User: The target is an AprI/Inh family metalloprotease inhibitor from Pseudomonas.

Target sequence: MLLAFGVSGVAMADSQVLPRASEVAGRWQAKSQAGANCSFELQEKDRAVLDPQHCLTSILGFVANSWLVQPDGIVIAGAGLAMPMLFSRRDAGRYSARSKAGVTLWIERGDY

Starting nanobody, numbered sequentially along the chain: EVQLVESGGGLVQAGGSLRLSCVASGITIAGDPLAWYRQPPGNERDWVATIINTQTNYADSVKGRFTVSRDNAKNTLYLQMNSLEPEDTATYYCWDSDEQIWGQGTLVTVSS

Backbone model:
């Protein structure tokens, strides 16, 4: 376990600074093991997700509308009963998750 | 001094209910994405629930039994836990995503 728990002597990210919301906000690419490759935006305001081409919807199986940074990575969530998707940190700017169907999904920081 | 303090944990019989509180001081949590995590004895810290503005999301293992809410006037995050099961035994932590801080934790023990 690499993440610290804040208090009990396990170093919760003491040597690792989690990105702030302002640093994560911006343009991202979504990719799937099945070949999807498209862009979406994470907005700082209201932690909104912009997915006008429904890229994330088709990959995640739910309409994404919000996000946040957690110690484990970036969570992308939607309304209703859908399970949020945790994208775990792999490298700077690259995160991955596994869908319920077993398909690997990636999100990566996009270019301007 | 900025801190989050959890309370409301304790020993409860299976099928019972508890309400956890996480009181913030030195910061205002209104508008911050907030989460509950739990660490079962001898295990990793697992995500439980998230609240972003008014949108809530839950881990599959607690969906339908747990409810996260916040009271911005009291600067407090809550977790209502119903139909508790022995596998819910853990130390529960709150997390403020924007401030990137943990509370100290409150222990919940669910007996058979």
């Amino acid at each position: 376990m690499l993440l610290a728990f804040g208090v009990s002597g396990v170093a919760m990210a003491d040597s690792q600074v989690l990105p702030r919301a302002s640093e994560v906000a911006g343009r991202w690419q979504a990719k799937s093991q099945a070949g999807a490759n498209c862009s979406f935006e994470l907005q700082e305001k209201d932690r909104a997700v912009l997915d006008p081409q429904h890229c994330l919807t088709s990959i995640l199986g739910f309409v994404a509308n919000s996000w946040l940074v957690q110690p484990d990575g970036i969570v992308i969530a939607g309304a209703g009963l859908a399970m949020p998707m945790l994208f775990s940190r792999r490298d700077a700017g690259r995160y991955s998750a596994r869908s319920k169907a077993g398909v690997t999904l990636w999100i990566e920081r996009g270019d301007y | 001094e900025v801190q989050l303090v959890e309370s409301g944990g304790g020993l409860v019989q299976a099928g019972g209910s508890l309400r956890l509180s996480c009181v913030a001081s030195g910061i205002t949590i209104a508008g911050d994405p907030l989460a509950w995590y739990r660490q079962p004895p001898g295990n990793e810290r697992d995500w439980v629930a998230t609240i972003i503005n008014t949108q809530t999301n839950y881990a599959d293992s607690v969906k339908g039994r747990f409810t996260v809410s916040r009271d911005n006037a009291k600067n407090t995050l809550y977790l209502q836990m119903n139909s508790l099961e022995p596998e819910d035994t853990a130390t529960y932590y709150c997390w403020d995503s924007d401030e990137q801080i943990w509370g100290q934790g409150t222990l919940v023990t669910v007996s058979s």

Reply: All structures and binding changes here are computed predictions, not laboratory measurements.

User: Claim: the T50->S/D98->E design is a better binder than the starting nanobody. Agree or disagree?

Reply: Disagree; it is predicted to bind worse. In the starting design, CDR2's T50 packs against target L68 and hydrogen-bonds to Q70, while CDR3's D98 forms a salt bridge with target R47. Serine drops a methyl and glutamate reaches further, so either may spoil the fit, but no reliable pose emerges. The start remains the incumbent.

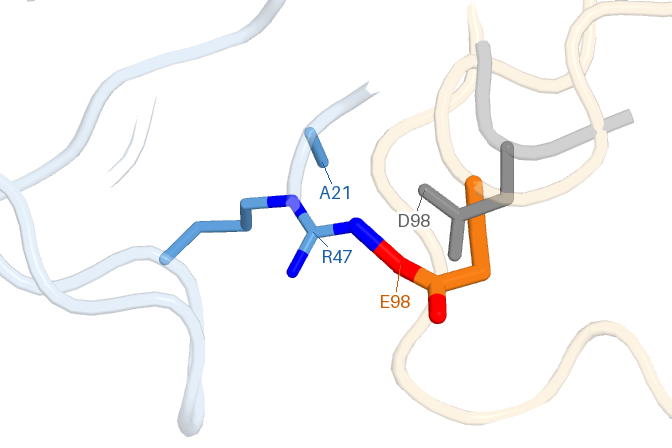
D98->E near target A21 and R47, with the old side chain gray, the new one orange and target residues blue. Throughout, dashed lines are the polar contacts of just the one model drawn; the text follows the consensus of the predictions, so the two can differ.

User: Does S97->I/D98->Y make this a weaker binder?

Reply: Yes, much weaker in the prediction, with no settled pose. CDR3's S97 normally rests against target L68 and hydrogen-bonds to the V69 backbone. Isoleucine has no hydroxyl for that bond, and tyrosine puts a large ring beside target R47. Either could be responsible.

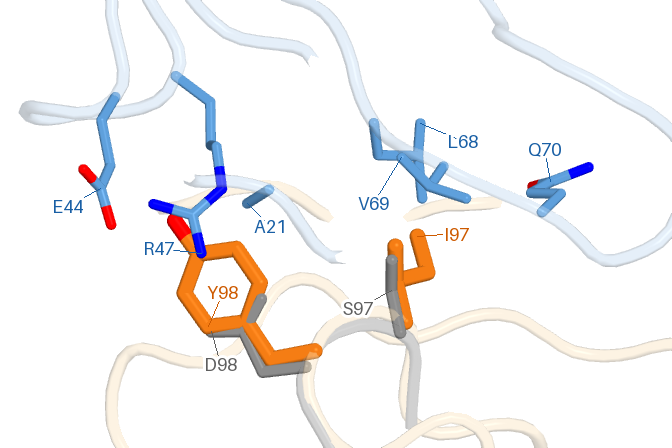
S97->I/D98->Y laid onto the earlier pose, with target R47, L68 and V69.

User: Tag A59->P/D98->N as better, worse or a tie.

Reply: Worse, as modelled. A59 in CDR2 only grazes target M83, but proline constrains the backbone, and asparagine removes the charge facing target R47. With the pose uncertain, the two effects cannot be separated.

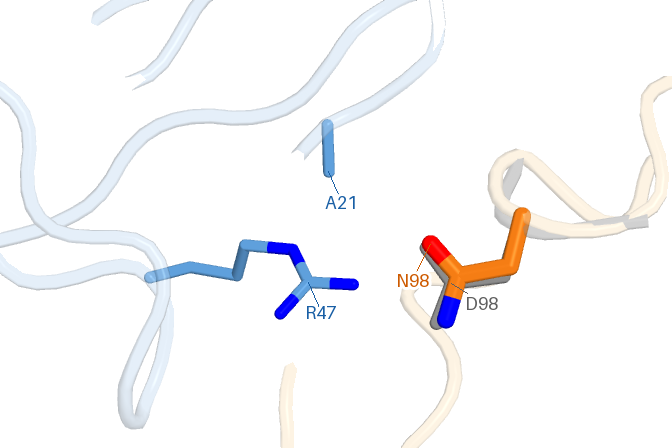
D98->N laid onto the earlier pose, near target A21 and R47.

User: Evaluate the effect of A30->S/T54->S on affinity.

Reply: No discernible effect on predicted affinity. Neither position 30 in CDR1 nor 54 in CDR2 holds a steady contact before or after, which probably explains the tolerance. The binder's W95 gains packing against target Q70, but the incumbent stays.

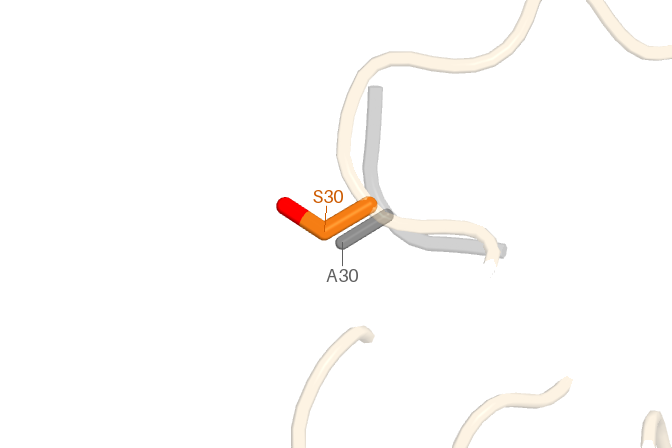
A30->S, with no target residue close enough to draw.

User: Claim: I52->V/S97->I binds better than the incumbent. Agree or disagree?

Reply: Disagree; it is expected to bind far worse and cannot be placed reliably. I52 in CDR2 lies against target R47 and L68, and valine shortens its reach. S97->I now appears in two large losses, which casts suspicion on losing the serine's bond to target V69.

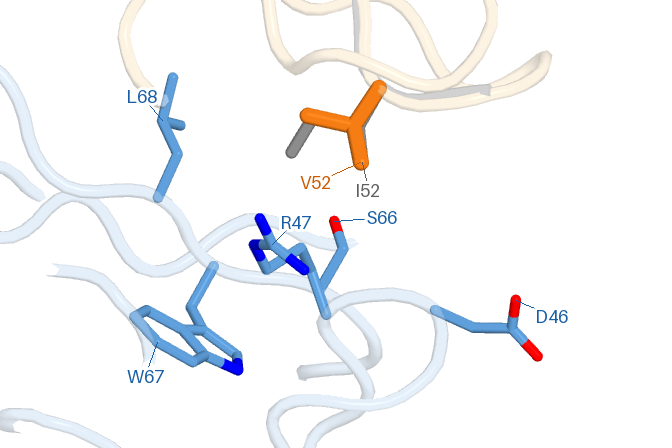
I52->V laid onto the earlier pose, near target S66, R47 and L68.

User: Would I52->H/W95->F weaken binding?

Reply: Yes, the predicted weakening is large. Histidine puts a polar ring where I52 meets target R47 and L68, and phenylalanine shrinks the CDR3 tryptophan covering target L18 and P71. Poorer nonpolar packing is plausible, though there is no dependable pose to show it.

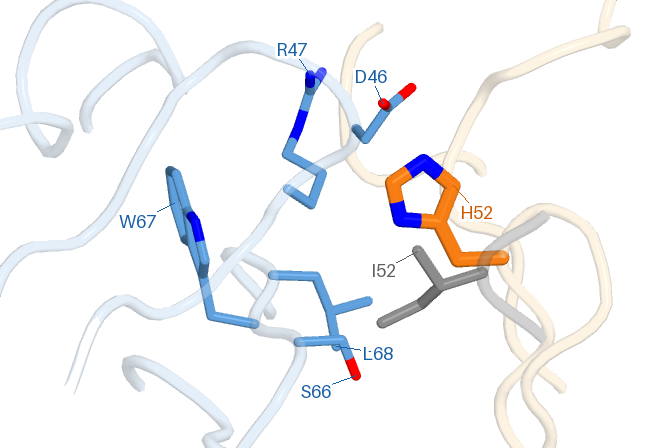
I52->H laid onto the earlier pose, near target R47, W67 and L68.

User: Better, worse or tie for T50->I/Q55->T?

Reply: A predicted tie, so the incumbent stands. I50 gives up the hydrogen bond to target Q70 but keeps L68 and adds V75. In CDR2, Q55 hydrogen-bonds to target N65, S66 and the G78 backbone, whereas the shorter T55 only brushes them. Either the new packing offsets those bonds or they contribute little.

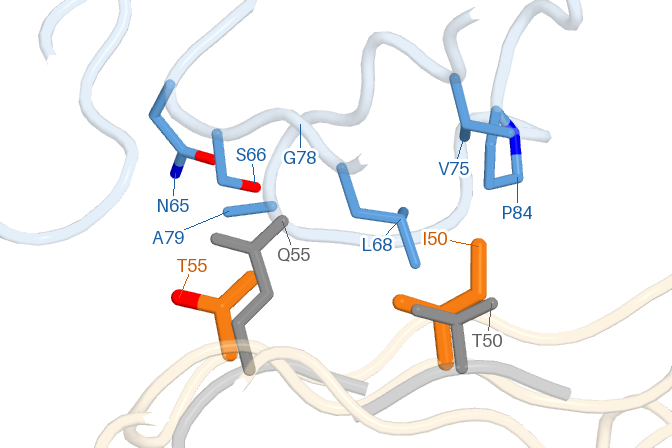
T50->I/Q55->T among target N65, S66, L68, V75 and G78.

User: What does T50->P/D98->I do to affinity?

Reply: Predicted affinity decreases, and the pose becomes uncertain. Proline removes T50's hydroxyl for target Q70 and may distort the binder's strand. Isoleucine offers target R47 no polar side-chain partner. Neither is tested alone.

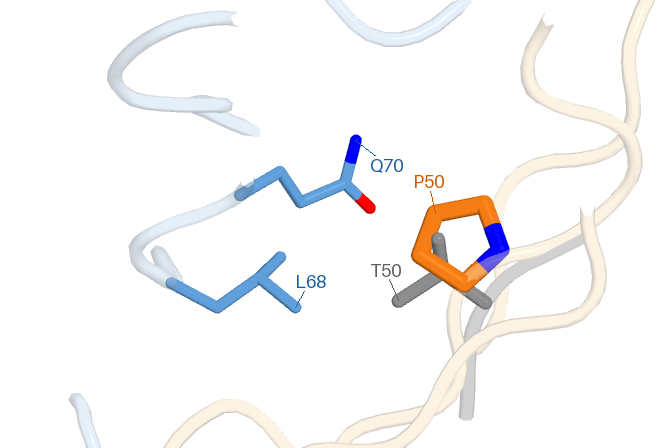
T50->P laid onto the earlier pose, beside target L68 and Q70.

User: Claim: T50->A/S97->D improves on the incumbent. Agree or disagree?

Reply: Disagree; modelled binding is far worse, without a trustworthy pose. Alanine offers target L68 less surface than T50 does. Aspartate brings a charge to S97's place beside target L68 and the V69 backbone, where shedding water is probably costly.

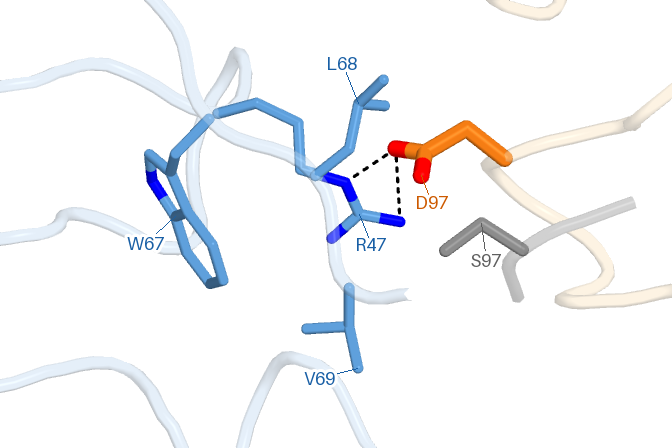
S97->D near target R47, W67, L68 and V69.

User: Is N53->L/S97->P a weaker binder?

Reply: Yes, it is predicted to be much weaker, with no clear placement. N53 in CDR2 makes only glancing contact with target D46. Proline removes the S97 hydroxyl and stiffens CDR3, making it the likelier cause, though leucine may contribute.

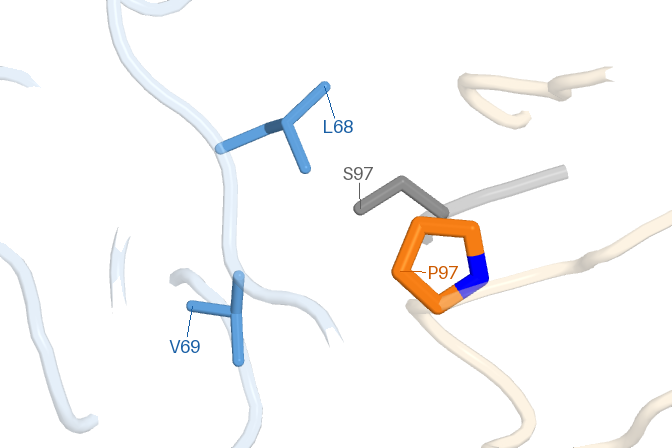
S97->P beside target L68 and V69.

User: Tag Y58->L/D98->L as better, worse or a tie.

Reply: Worse, by a wide predicted margin. Y58 in CDR2 only skims target M83 and P84, though its ring may support the nanobody's fold. Leucine at 98 cannot replace the salt bridge to target R47. No firm pose is available to apportion the loss.

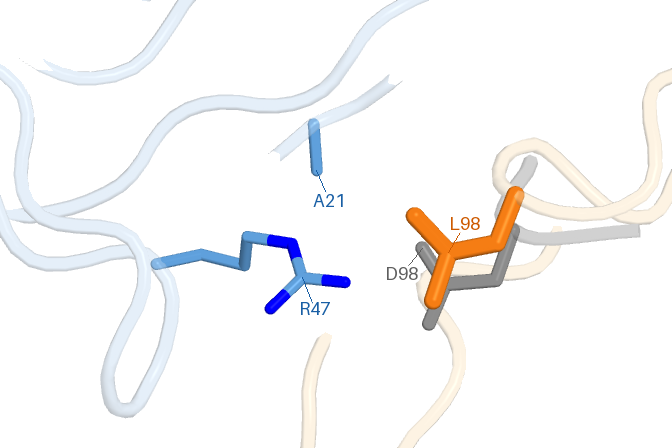
D98->L laid onto the earlier pose, near target A21 and R47.

User: Evaluate the effect of A35->L/T54->S on affinity.

Reply: Predicted affinity increases greatly, and this design becomes the incumbent. A35, at the end of CDR1, hardly reaches target Q70, while L35 packs against both L68 and Q70, apparently filling a gap. The binder's W95 adds contacts with target V69 and Q70, and framework Y37 loses its packing on Q70. S54 still has no steady contact and belongs to an earlier tie, so leucine probably supplies the gain. Both substitutions carry forward.

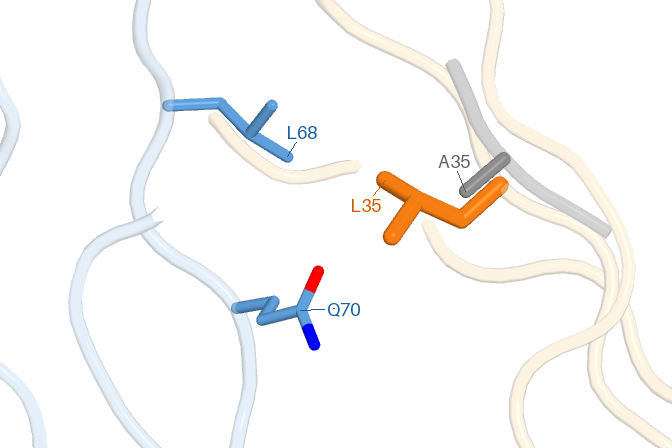
A35->L beside target L68 and Q70.

User: Claim: A59->F/D98->Q binds better than this incumbent. Agree or disagree?

Reply: Disagree; it is computed to bind far worse and has no reliable pose. D98 in the incumbent pairs with target R47 and hydrogen-bonds through its backbone to R20. The longer, neutral glutamine may disturb this arrangement, or phenylalanine may be too bulky near target M83.

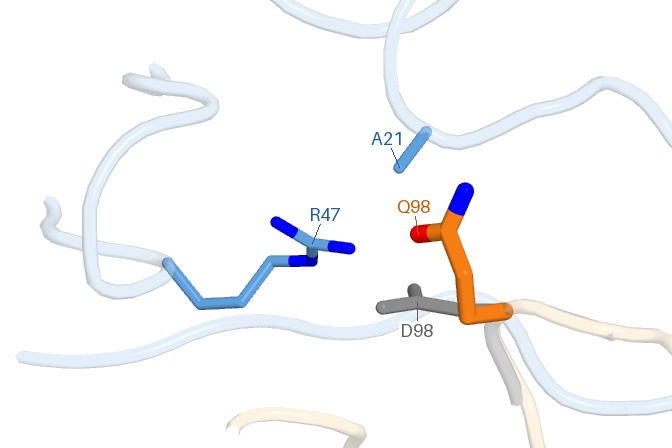
D98->Q laid onto the earlier pose, near target A21 and R47.

User: Does N57->Y/D98->T weaken binding?

Reply: No, it is predicted to bind more strongly, and both substitutions enter the new incumbent. In CDR2, Y57 keeps N57's hydrogen bond to the target G78 backbone and its packing on P84, and adds A77. T98 keeps the backbone bond to target R20 and trades the R47 salt bridge for a hydrogen bond, so a negative charge is not essential there. Meanwhile, the binder's W47 loses target M83 and P84, and its Q55 loses the bond to target N65. The ring's extra packing may help, but neither substitution is isolated.

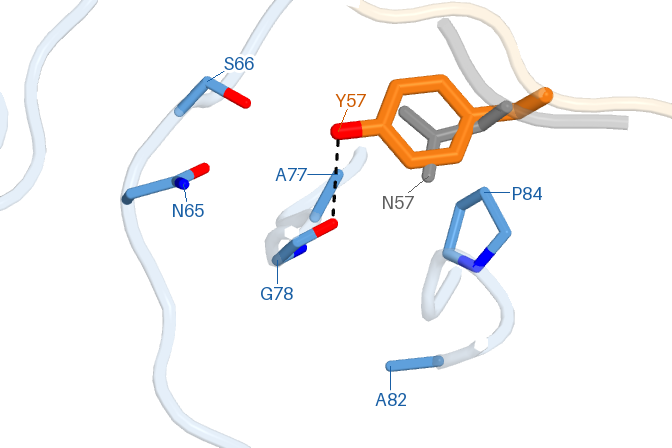
N57->Y near target A77, G78 and P84.

User: Better, worse or tie for P33->F/Y57->H?

Reply: A tie in the prediction, leaving the incumbent in place. In CDR1, F33 retains P33's contacts with target R47 and L68 and adds D46. H57 still lies against target A77 and P84 but loses the G78 bond, while the binder's Q55 regains its bond to target N65. Gains and losses may cancel.

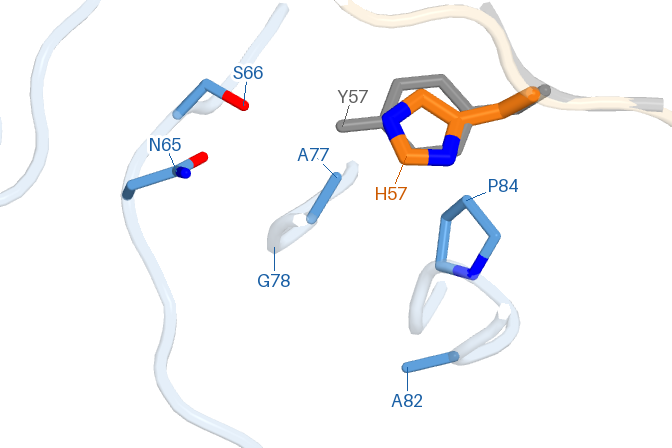
Y57->H near target A77, G78 and P84.

User: How does L35->A/Q55->K affect affinity?

Reply: Expected affinity falls sharply, and the pose is no longer clear. Alanine removes the leucine's packing against target L68 and Q70, and lysine adds a charge where Q55 now rests on target A79. This fits an important role for L35, though lysine may share the blame.

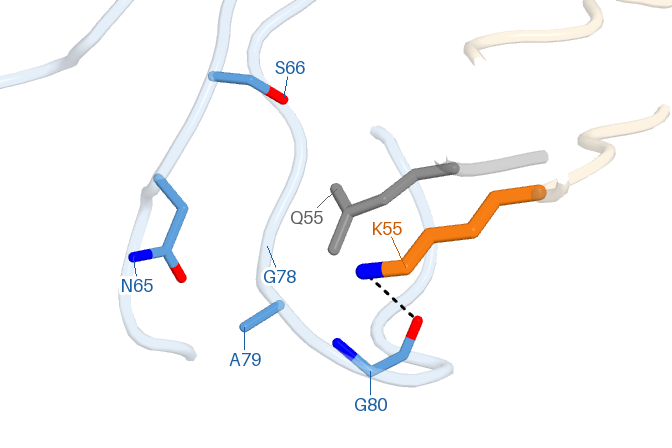
Q55->K near target N65, S66, G78 and A79.

User: Claim: Y58->R/S97->T beats the incumbent. Agree or disagree?

Reply: Disagree; predicted binding is far worse, with no dependable pose. Threonine keeps a hydroxyl, but its extra methyl may crowd S97's spot against target L68 and V69. Y58 has only slight contact with target M83, so any harm from arginine may be indirect.

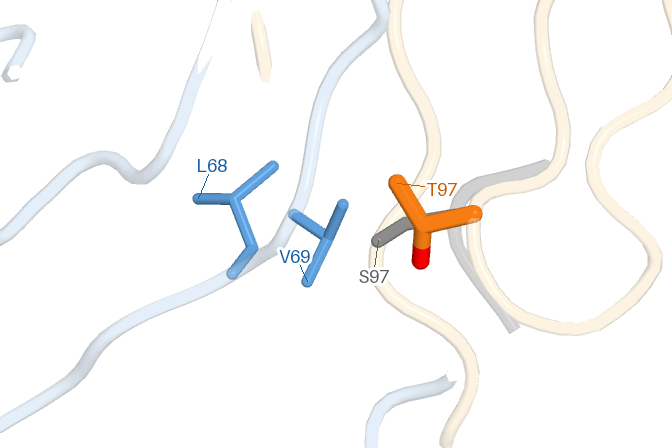
S97->T laid onto the earlier pose, beside target L68 and V69.

User: Would T50->R/S97->G make a weaker binder?

Reply: Yes, much weaker as modelled, and its placement is uncertain. T50 now only grazes target L68, but arginine is long and charged for that nonpolar neighborhood. Glycine loses the serine's packing and its bond to target V69, suggesting that smallness alone is not enough at 97.

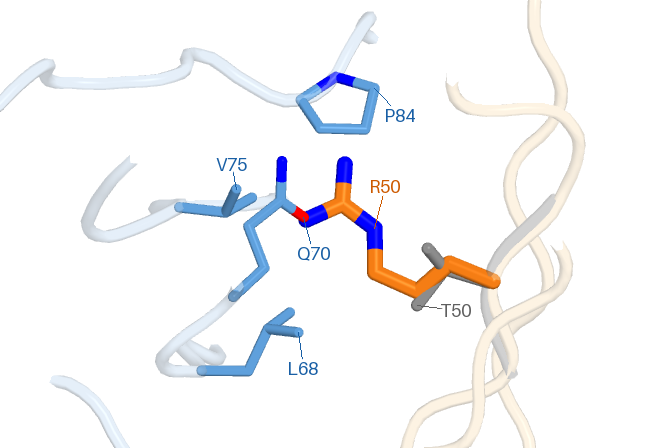
T50->R laid onto the earlier pose, near target L68, Q70 and V75.

User: Tag P33->W/N53->H as better, worse or a tie.

Reply: Far worse in the prediction, again without a settled pose. P33 sits against target R47 and L68, and although phenylalanine is accommodated there, tryptophan may be too large. Histidine may also break the hydrogen bond N53 now makes to the target D46 backbone.

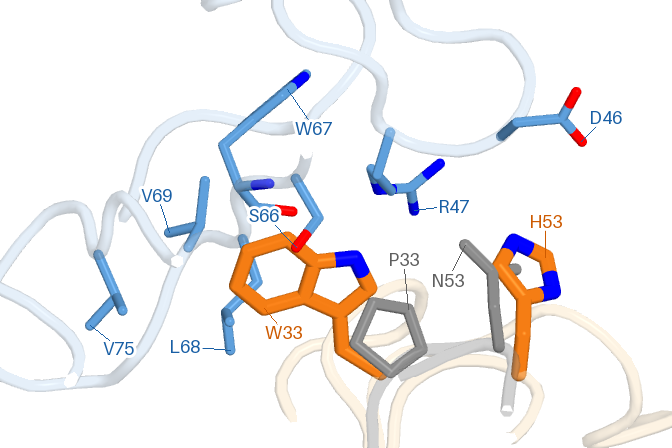
P33->W/N53->H laid onto the earlier pose, near target D46, R47 and L68.

User: Which design is best overall?

Reply: The one carrying A35->L/T54->S/N57->Y/D98->T, which has a confidently modelled interface and is predicted to bind far better than the start.

Final sequence: EVQLVESGGGLVQAGGSLRLSCVASGITIAGDPLLWYRQPPGNERDWVATIINSQTYYADSVKGRFTVSRDNAKNTLYLQMNSLEPEDTATYYCWDSTEQIWGQGTLVTVSS

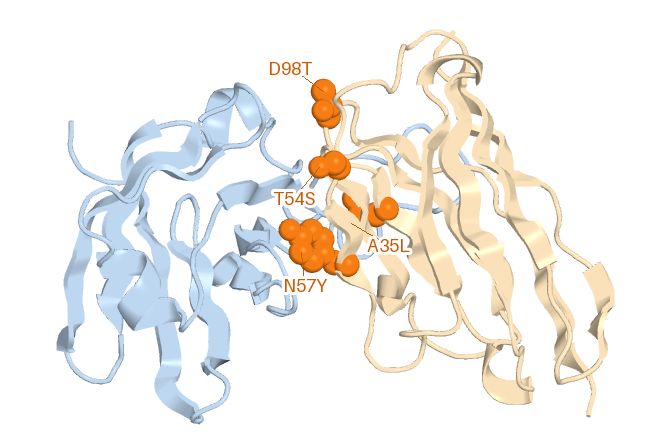
The whole final complex, target pale blue and binder pale orange, with side chains that differ from the start as orange spheres.

User: What does this target want from a binder?

Reply: The predictions favor nonpolar cover over the target strand from L68 to Q70 and the adjoining P71. The binder supplies it through P33, L35, I52 and W95, with framework Y37 and W102 against target P71. Leucine at 35 is the best-supported gain. A ring at binder position 57 suits target A77 and P84, and tyrosine also bonds to the G78 backbone.

In CDR3, they favor serine at 97, small and able to hydrogen-bond to the target V69 backbone; every design replacing it fares far worse. At 98, short polar aspartate or threonine can engage target R47. The backbones of binder T98 and E99 bond to target R20, while binder Q100 contacts target L18 and P19.

Binder positions 30 and 54 appear to tolerate serine, and 50 accepts isoleucine. The predictions argue against long or hydrophobic side chains at 98, proline or arginine at 50, shrinking 35, 52 or 95, tryptophan at 33, and replacing Y58 or A59. Every substitution comes paired with another, so these individual preferences remain inferences.